# Fitting a nanobody to a helical site on a DUF6415 protein

How does a binder grip a surface where small hydrophobic patches lie among polar and charged groups? Covering the patches can pay, but burying a polar group without a partner costs energy. This is the problem posed by our target, a DUF6415 family natural product biosynthesis protein from Streptomyces, at a site made of helices and an adjoining loop.

Target sequence: MQQPTEPHHAGEATGRSALIEEALSACHDLPSVEQLARLDALLRADIVEVARIVQEQLKQLPPRSVDWYARRRTLLDTQEALAEPLRDTPLAAAIGVAELGRRLRELDGYARGER

Starting nanobody: QVQLVETGGGLVQAGGSLRLSCAASGNIFKYYAMGWFRQAPGKQRELVAAITIIGMTNYADSVKGRFTISRDNTKGSVYLQMNSLKPEDTAVYYCAALRWGLRSNTPEYWGRGTQVTVSS

A model of the two together, with the target as the first chain:
Amino acid sequence: MQQPTEPHHAGEATGRSALIEEALSACHDLPSVEQLARLDALLRADIVEVARIVQEQLKQLPPRSVDWYARRRTLLDTQEALAEPLRDTPLAAAIGVAELGRRLRELDGYARGER
Amino acid sequence: QVQLVETGGGLVQAGGSLRLSCAASGNIFKYYAMGWFRQAPGKQRELVAAITIIGMTNYADSVKGRFTISRDNTKGSVYLQMNSLKPEDTAVYYCAALRWGLRSNTPEYWGRGTQVTVSS
Repeated sequence: MQQPTEPHHAGEATGRSALIEEALSACHDLPSVEQLARLDALLRADIVEVARIVQEQLKQLPPRSVDWYARRRTLLDTQEALAEPLRDTPLAAAIGVAELGRRLRELDGYARGER
Repeated sequence: QVQLVETGGGLVQAGGSLRLSCAASGNIFKYYAMGWFRQAPGKQRELVAAITIIGMTNYADSVKGRFTISRDNTKGSVYLQMNSLKPEDTAVYYCAALRWGLRSNTPEYWGRGTQVTVSS
């Protein structure tokens, strides 16, 4: 039994691993420009949300500890990746989507305590 | 065409509060860090506060604890809550868009500014 209009009510948090996998495969699969734009938008929204969690972790860590520097570095790399607009050619767009996928994967690892 | 529009400036007595708002047009909010700068008479324009796309913040030492920058990615707006205002805060305040995280944090786009005057 399908849920009615799931995307209309909220972002689907249970799909983060699927979103990451789809993003990481973009250069191989070469989805359409429309699918890449959809992935880009979903990735940017999830990255902002998960980055908040990592920033909260940063506040609880001793400043200048190894764990503090690792999270701060990841957040700075994430900001740099988000500053790059989606490119308008299919391969360049796929490269950008894959990079956002890698940023989200790394953030998610910190957010879930696996790093 | 990128436009940044500031509102919320005015005259306030020392110890008072003001909230500045900046609405950004186009796609600028999606890809830019945002900041507030100020310029007092006879002084160079200085960074007051900045906020990245992901919400990391940075403040000038002179305003830490008194000013708070925030952004609403849904509305495409950035705000500066200014509390415990001092006459030294008197300046024209400018909203700016920054390409933070590349090689420089040079503002690329500026608003026209809003005057803040703090009287004793």

All structures and binding outcomes here are computed, not measured. Numbering runs sequentially along each chain, without an antibody scheme. Mutations are always in the binder, and each mutant is built on and compared with the incumbent, the best design so far.

## The three CDRs and their partners

We begin with Y31->R and G55->Q. In CDR1, Y31 rests against target R44, E84 and P85, while G55 in CDR2 only grazes target Q55. This variant is predicted to lose much of its affinity. No reliable bound structure emerges. Arginine may be repelled by target R44, but either mutation could be responsible.

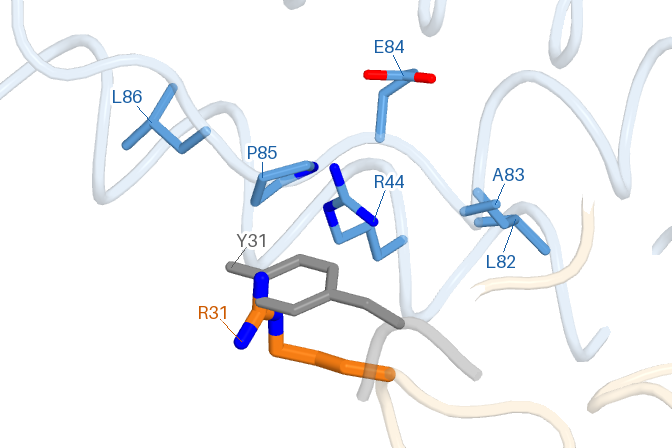
Y31->R near target R44, E84 and P85, with the old side chain gray, the new one orange and target residues blue. Each close-up shows one of several predicted models, with close polar atoms joined by dashes; only those that persist from model to model count as bonds in the text.

W100->F shrinks a CDR3 ring that lies against target Q79. Relative to the incumbent, it makes a poorer binder in the prediction. Phenylalanine still meets Q79 and adds target E80, so the contacts do not explain the loss.

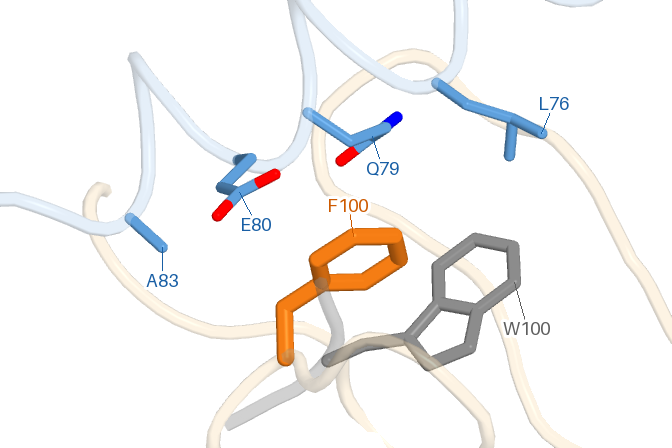
W100->F beside target L76, Q79 and E80.

Next come K30->R and I53->V. K30 brushes target D40, R44 and L82, while I53 contacts target Q79 and L82 and makes a backbone hydrogen bond to Q79. Should both be adopted, the target is expected to be held far more weakly. The complex becomes uncertain, perhaps because valine has less reach, though arginine may also contribute.

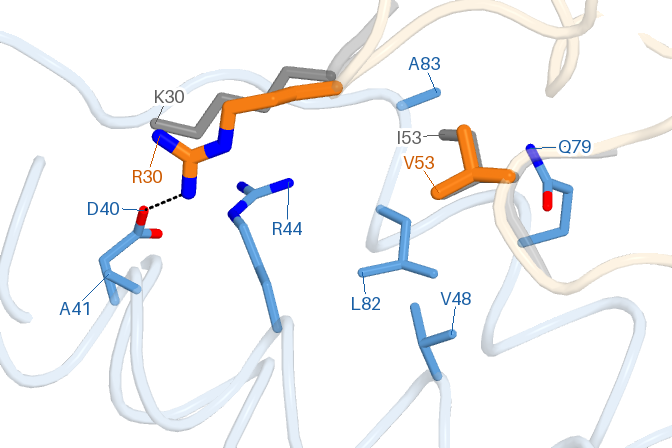
K30->R and I53->V near target D40, R44, Q79 and L82.

R99->Q replaces a CDR3 arginine that hydrogen bonds to the backbone of target A83. The variant is predicted to lose affinity sharply, and has no dependable placement. Glutamine can donate hydrogen bonds too, so length or positive charge probably matters beside target E84.

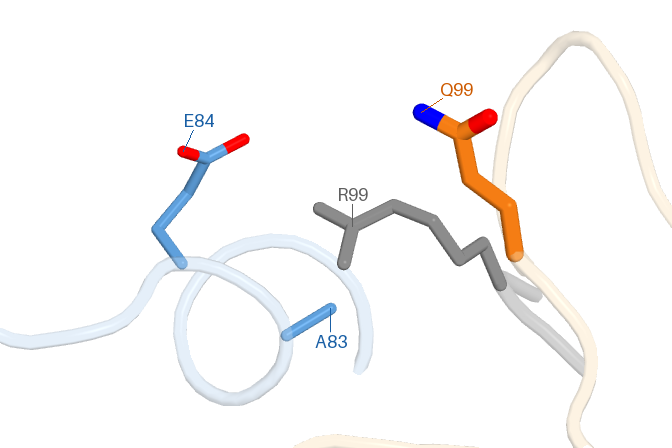
R99->Q beside target A83 and E84.

Now combine Y31->R, T52->V, I53->V and R99->H. T52 lies against target Q79, and the other three make the contacts just described. Relative to the incumbent, the computed result is a much poorer binder. With no trustworthy complex and several contacts altered together, we cannot single out a cause.

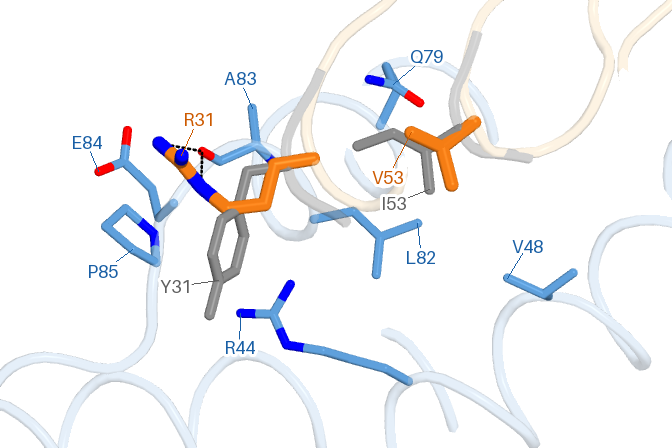
Y31->R and I53->V near target R44, Q79, L82 and P85.

T52->S with I53->V trims both of these neighbors of target Q79. Should the pair be adopted, the predicted hold is weaker. S52 gains a hydrogen bond to Q79, but V53 loses its own and scarcely reaches target L82. The new bond apparently cannot repay those losses.

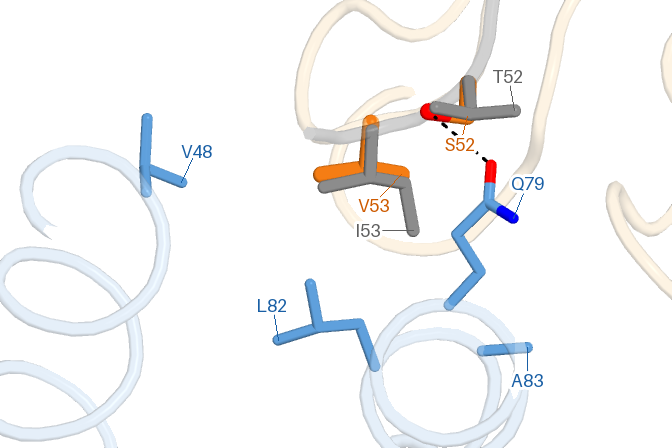
T52->S and I53->V beside target Q79 and L82.

## CDR3 and the acidic patch

G101->R and L102->E add opposite charges. G101 has no consistent partner, and L102 just brushes target E80. This variant is predicted to gain affinity, and becomes the incumbent. R101 only skims E80, while E102 puts a like charge near it, so the contacts offer little explanation. Arginine may suit the acidic surroundings, but neither mutation is tested alone.

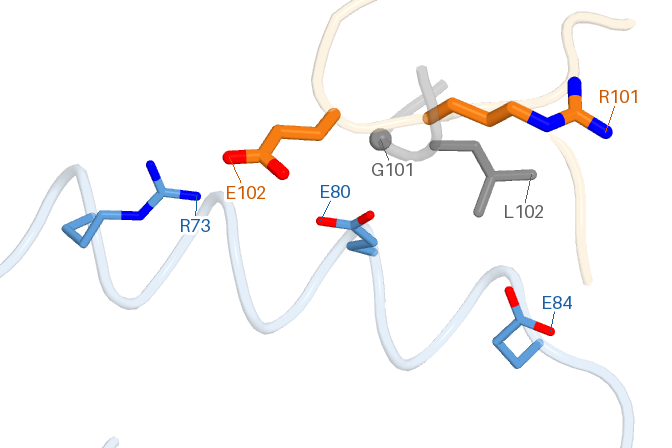
G101->R and L102->E near target R73, E80 and E84.

## CDR1 and CDR2 along the helices and loop

I54->H replaces a side chain that sits on target A51 and L75, at a position with backbone hydrogen bonds to target Q55 and Q79. Relative to the incumbent, it makes a far poorer binder in the model. No convincing complex forms, plausibly because a flat, polar ring fits this aliphatic patch badly.

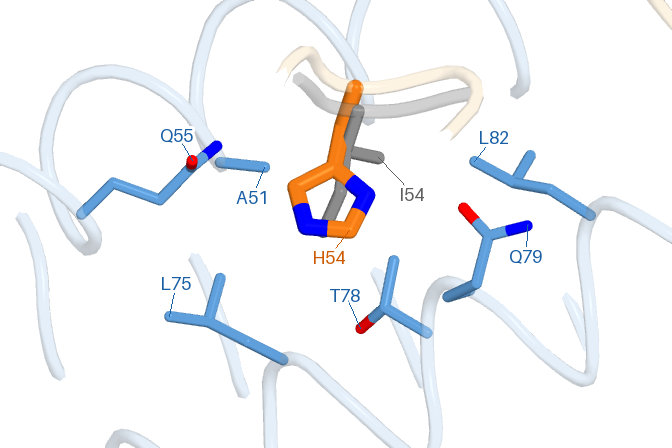
I54->H near target A51, Q55 and L75, overlaid on the earlier design's pose.

Y31->Q removes the ring lying on target R44, E84 and P85. Should it be adopted, we expect a much weaker hold. Q31 retains only P85, and binder I54 loses its backbone bond to target Q79. A broad ring seems necessary to span all three partners.

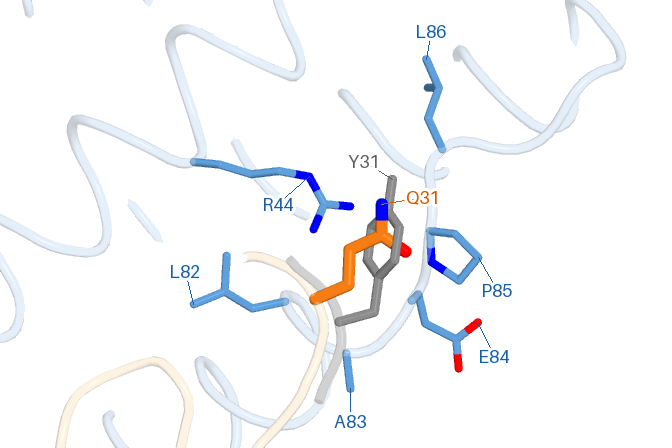
Y31->Q beside target R44, E84 and P85.

Y31->F removes only that ring's hydroxyl, and comes with R99->K at the hydrogen bond to target A83. The variant is predicted to keep about the same affinity, and the incumbent stays. F31 preserves all three contacts, suggesting the hydroxyl is dispensable. K99 hardly reaches A83, and both the I54 bond to target Q79 and a W100 contact with target E80 disappear. That lysine is tolerated here, whereas glutamine was not, points toward positive charge at 99.

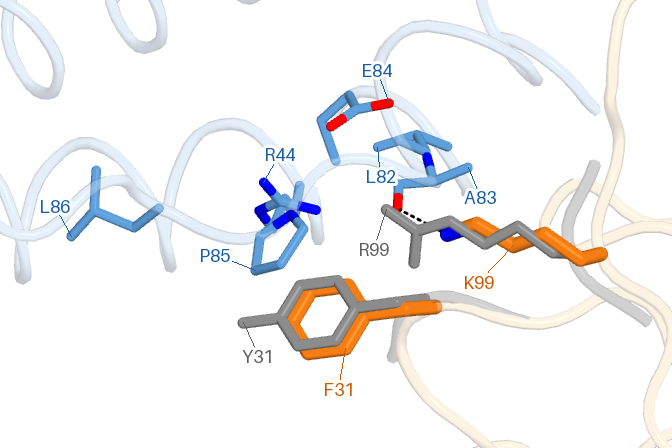
Y31->F and R99->K near target R44, A83, E84 and P85.

Consider Y31->F, I53->E, I54->E and R101->S. These alter the ring on target P85, the isoleucines on target L82, A51 and L75, and a glancing contact with target E80. Relative to the incumbent, the predicted binder is far poorer, with no reliable docked arrangement. Burying carboxylates against hydrocarbon is a likely cost, although the mutations are not separated.

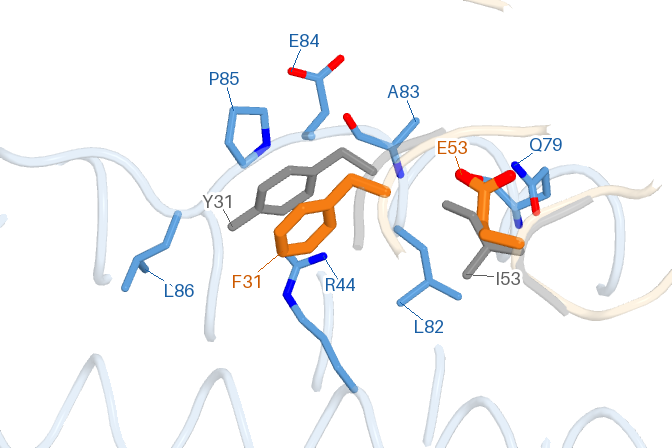
Y31->F and I53->E near target R44, Q79 and L82, overlaid on the earlier design's pose.

I53->Y and I54->R put larger residues on those same aliphatic patches. Should they be adopted, the computed hold is far weaker. The binding geometry is unresolved, and crowding or buried charge could be the reason.

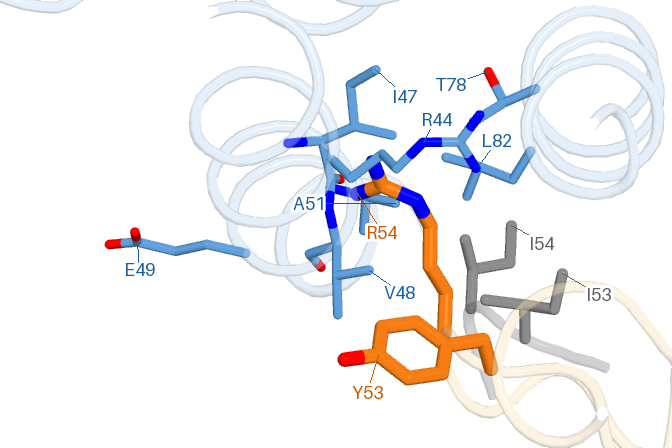
I53->Y and I54->R near target V48, A51 and L82, overlaid on the earlier design's pose.

Y31->F now joins I53->F, changing the residues on target P85 and L82 respectively. This variant is predicted to lose a great deal of affinity. F53 keeps its backbone bond to target Q79 but moves onto target V48. F31 trades target E84 and P85 for L82 and a backbone bond to Q79. Binder R99 gains a salt bridge to E84, while T52 and I54 lose their bonds to Q79. Since F31 was tolerated earlier, the bulk at 53 probably drives this rearrangement.

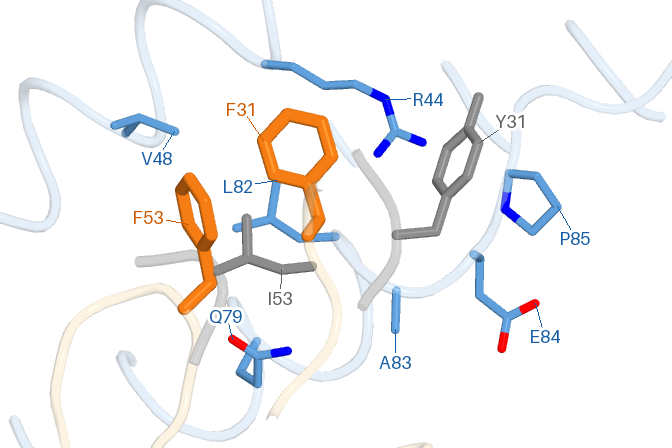
Y31->F and I53->F near target R44, V48, Q79 and L82.

## The surface around target Q79

W100->F returns, now in the background of R101 and E102, where tryptophan contacts target L76, Q79 and E80. Relative to the incumbent, it makes a better binder in the prediction, and is carried forward. F100 keeps all three partners. Binder I54 gains packing on target V48 and Q79 but loses its backbone bond to Q79, R103 reaches target L76, and I53 loses its packing on Q79. The smaller ring may let the loops settle differently. Its earlier, opposite outcome suggests that the preferred ring depends on neighboring residues.

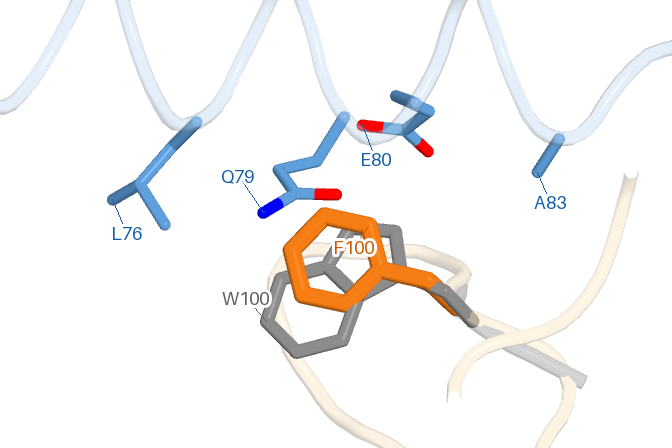
W100->F beside target L76, Q79 and E80.

M56->Y and E102->W introduce two aromatics. M56 lies against target Q55, and E102 makes a backbone hydrogen bond to target E80. Should both be adopted, the target is expected to be held much more weakly. No credible complex results, and either ring might be too bulky.

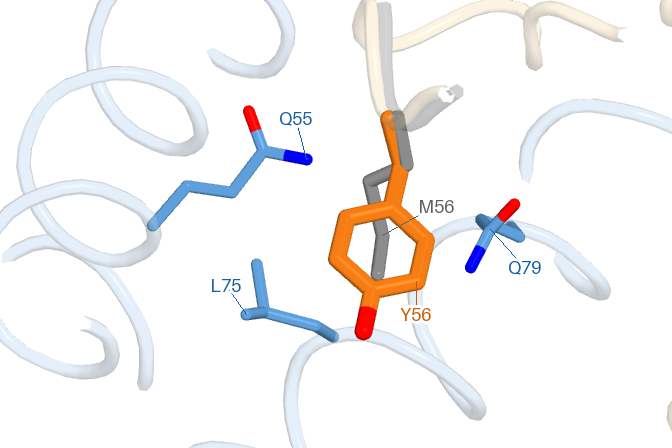
M56->Y beside target Q55, L75 and Q79.

Take F29->M, T52->V, L98->Y and S104->G together. Only T52 has a steady partner, packing against and hydrogen bonding to target Q79. The variant is predicted to gain affinity, and becomes the incumbent. V52 keeps the packing without the bond, and the other three still make no lasting contact. Binder R99 gains target P85, R103 leaves target L76, and E102 sits close to the like charge of target E80. Loop shape may be responsible, but no single mutation can take the credit.

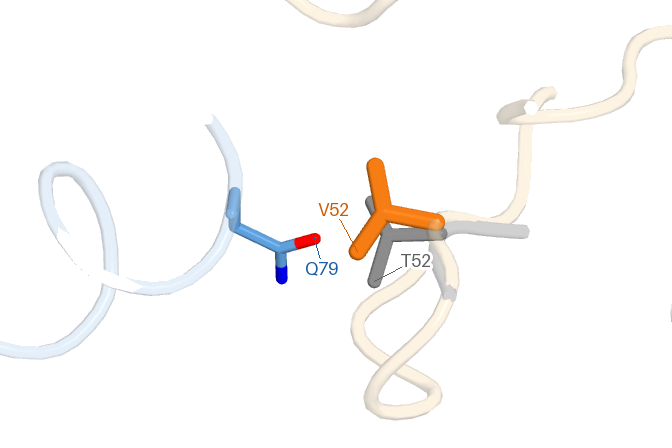
T52->V beside target Q79.

## What the site asks of a binder

The best design carries F29->M, T52->V, L98->Y, W100->F, G101->R, L102->E and S104->G. Its interface is confidently modelled, and its predicted binding is far better than the starting nanobody's.

Final sequence: QVQLVETGGGLVQAGGSLRLSCAASGNIMKYYAMGWFRQAPGKQRELVAAIVIIGMTNYADSVKGRFTISRDNTKGSVYLQMNSLKPEDTAVYYCAAYRFRERGNTPEYWGRGTQVTVSS

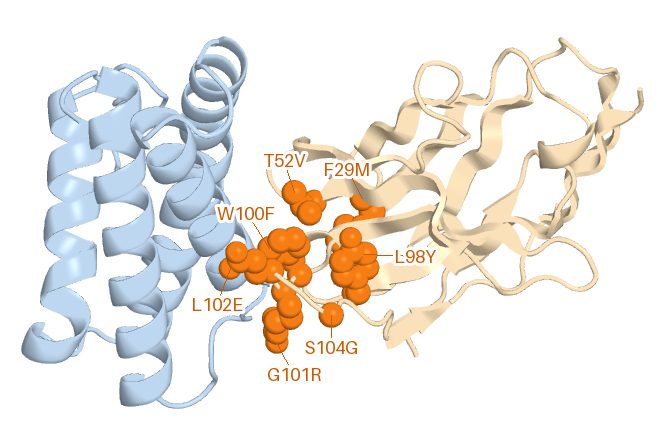
The final complex, with the target pale blue, the binder pale orange and side chains that differ from the start as orange spheres.

The predictions favor an aromatic ring at binder position 31, spanning target R44, E84 and P85. They favor isoleucine at 53, on target L82, and at 54, on target A51 and L75 with a backbone bond to target Q55. Binder V52 and M56 flank this pair, meeting target Q79 and Q55 respectively.

In CDR3, they favor a long, positive side chain at 99, near target A83, and phenylalanine at 100 over target L76, Q79 and E80, provided R101 and E102 accompany it. In the final model, R101 forms a salt bridge with target E84, and E102 bonds to target E80 through its backbone despite their like charges.

The predictions argue against losing the ring at 31 or the charge at 99, and against putting charge or aromatic bulk at 53 and 54. Every mutant that replaces either isoleucine fares worse, even when it gains a hydrogen bond or salt bridge elsewhere.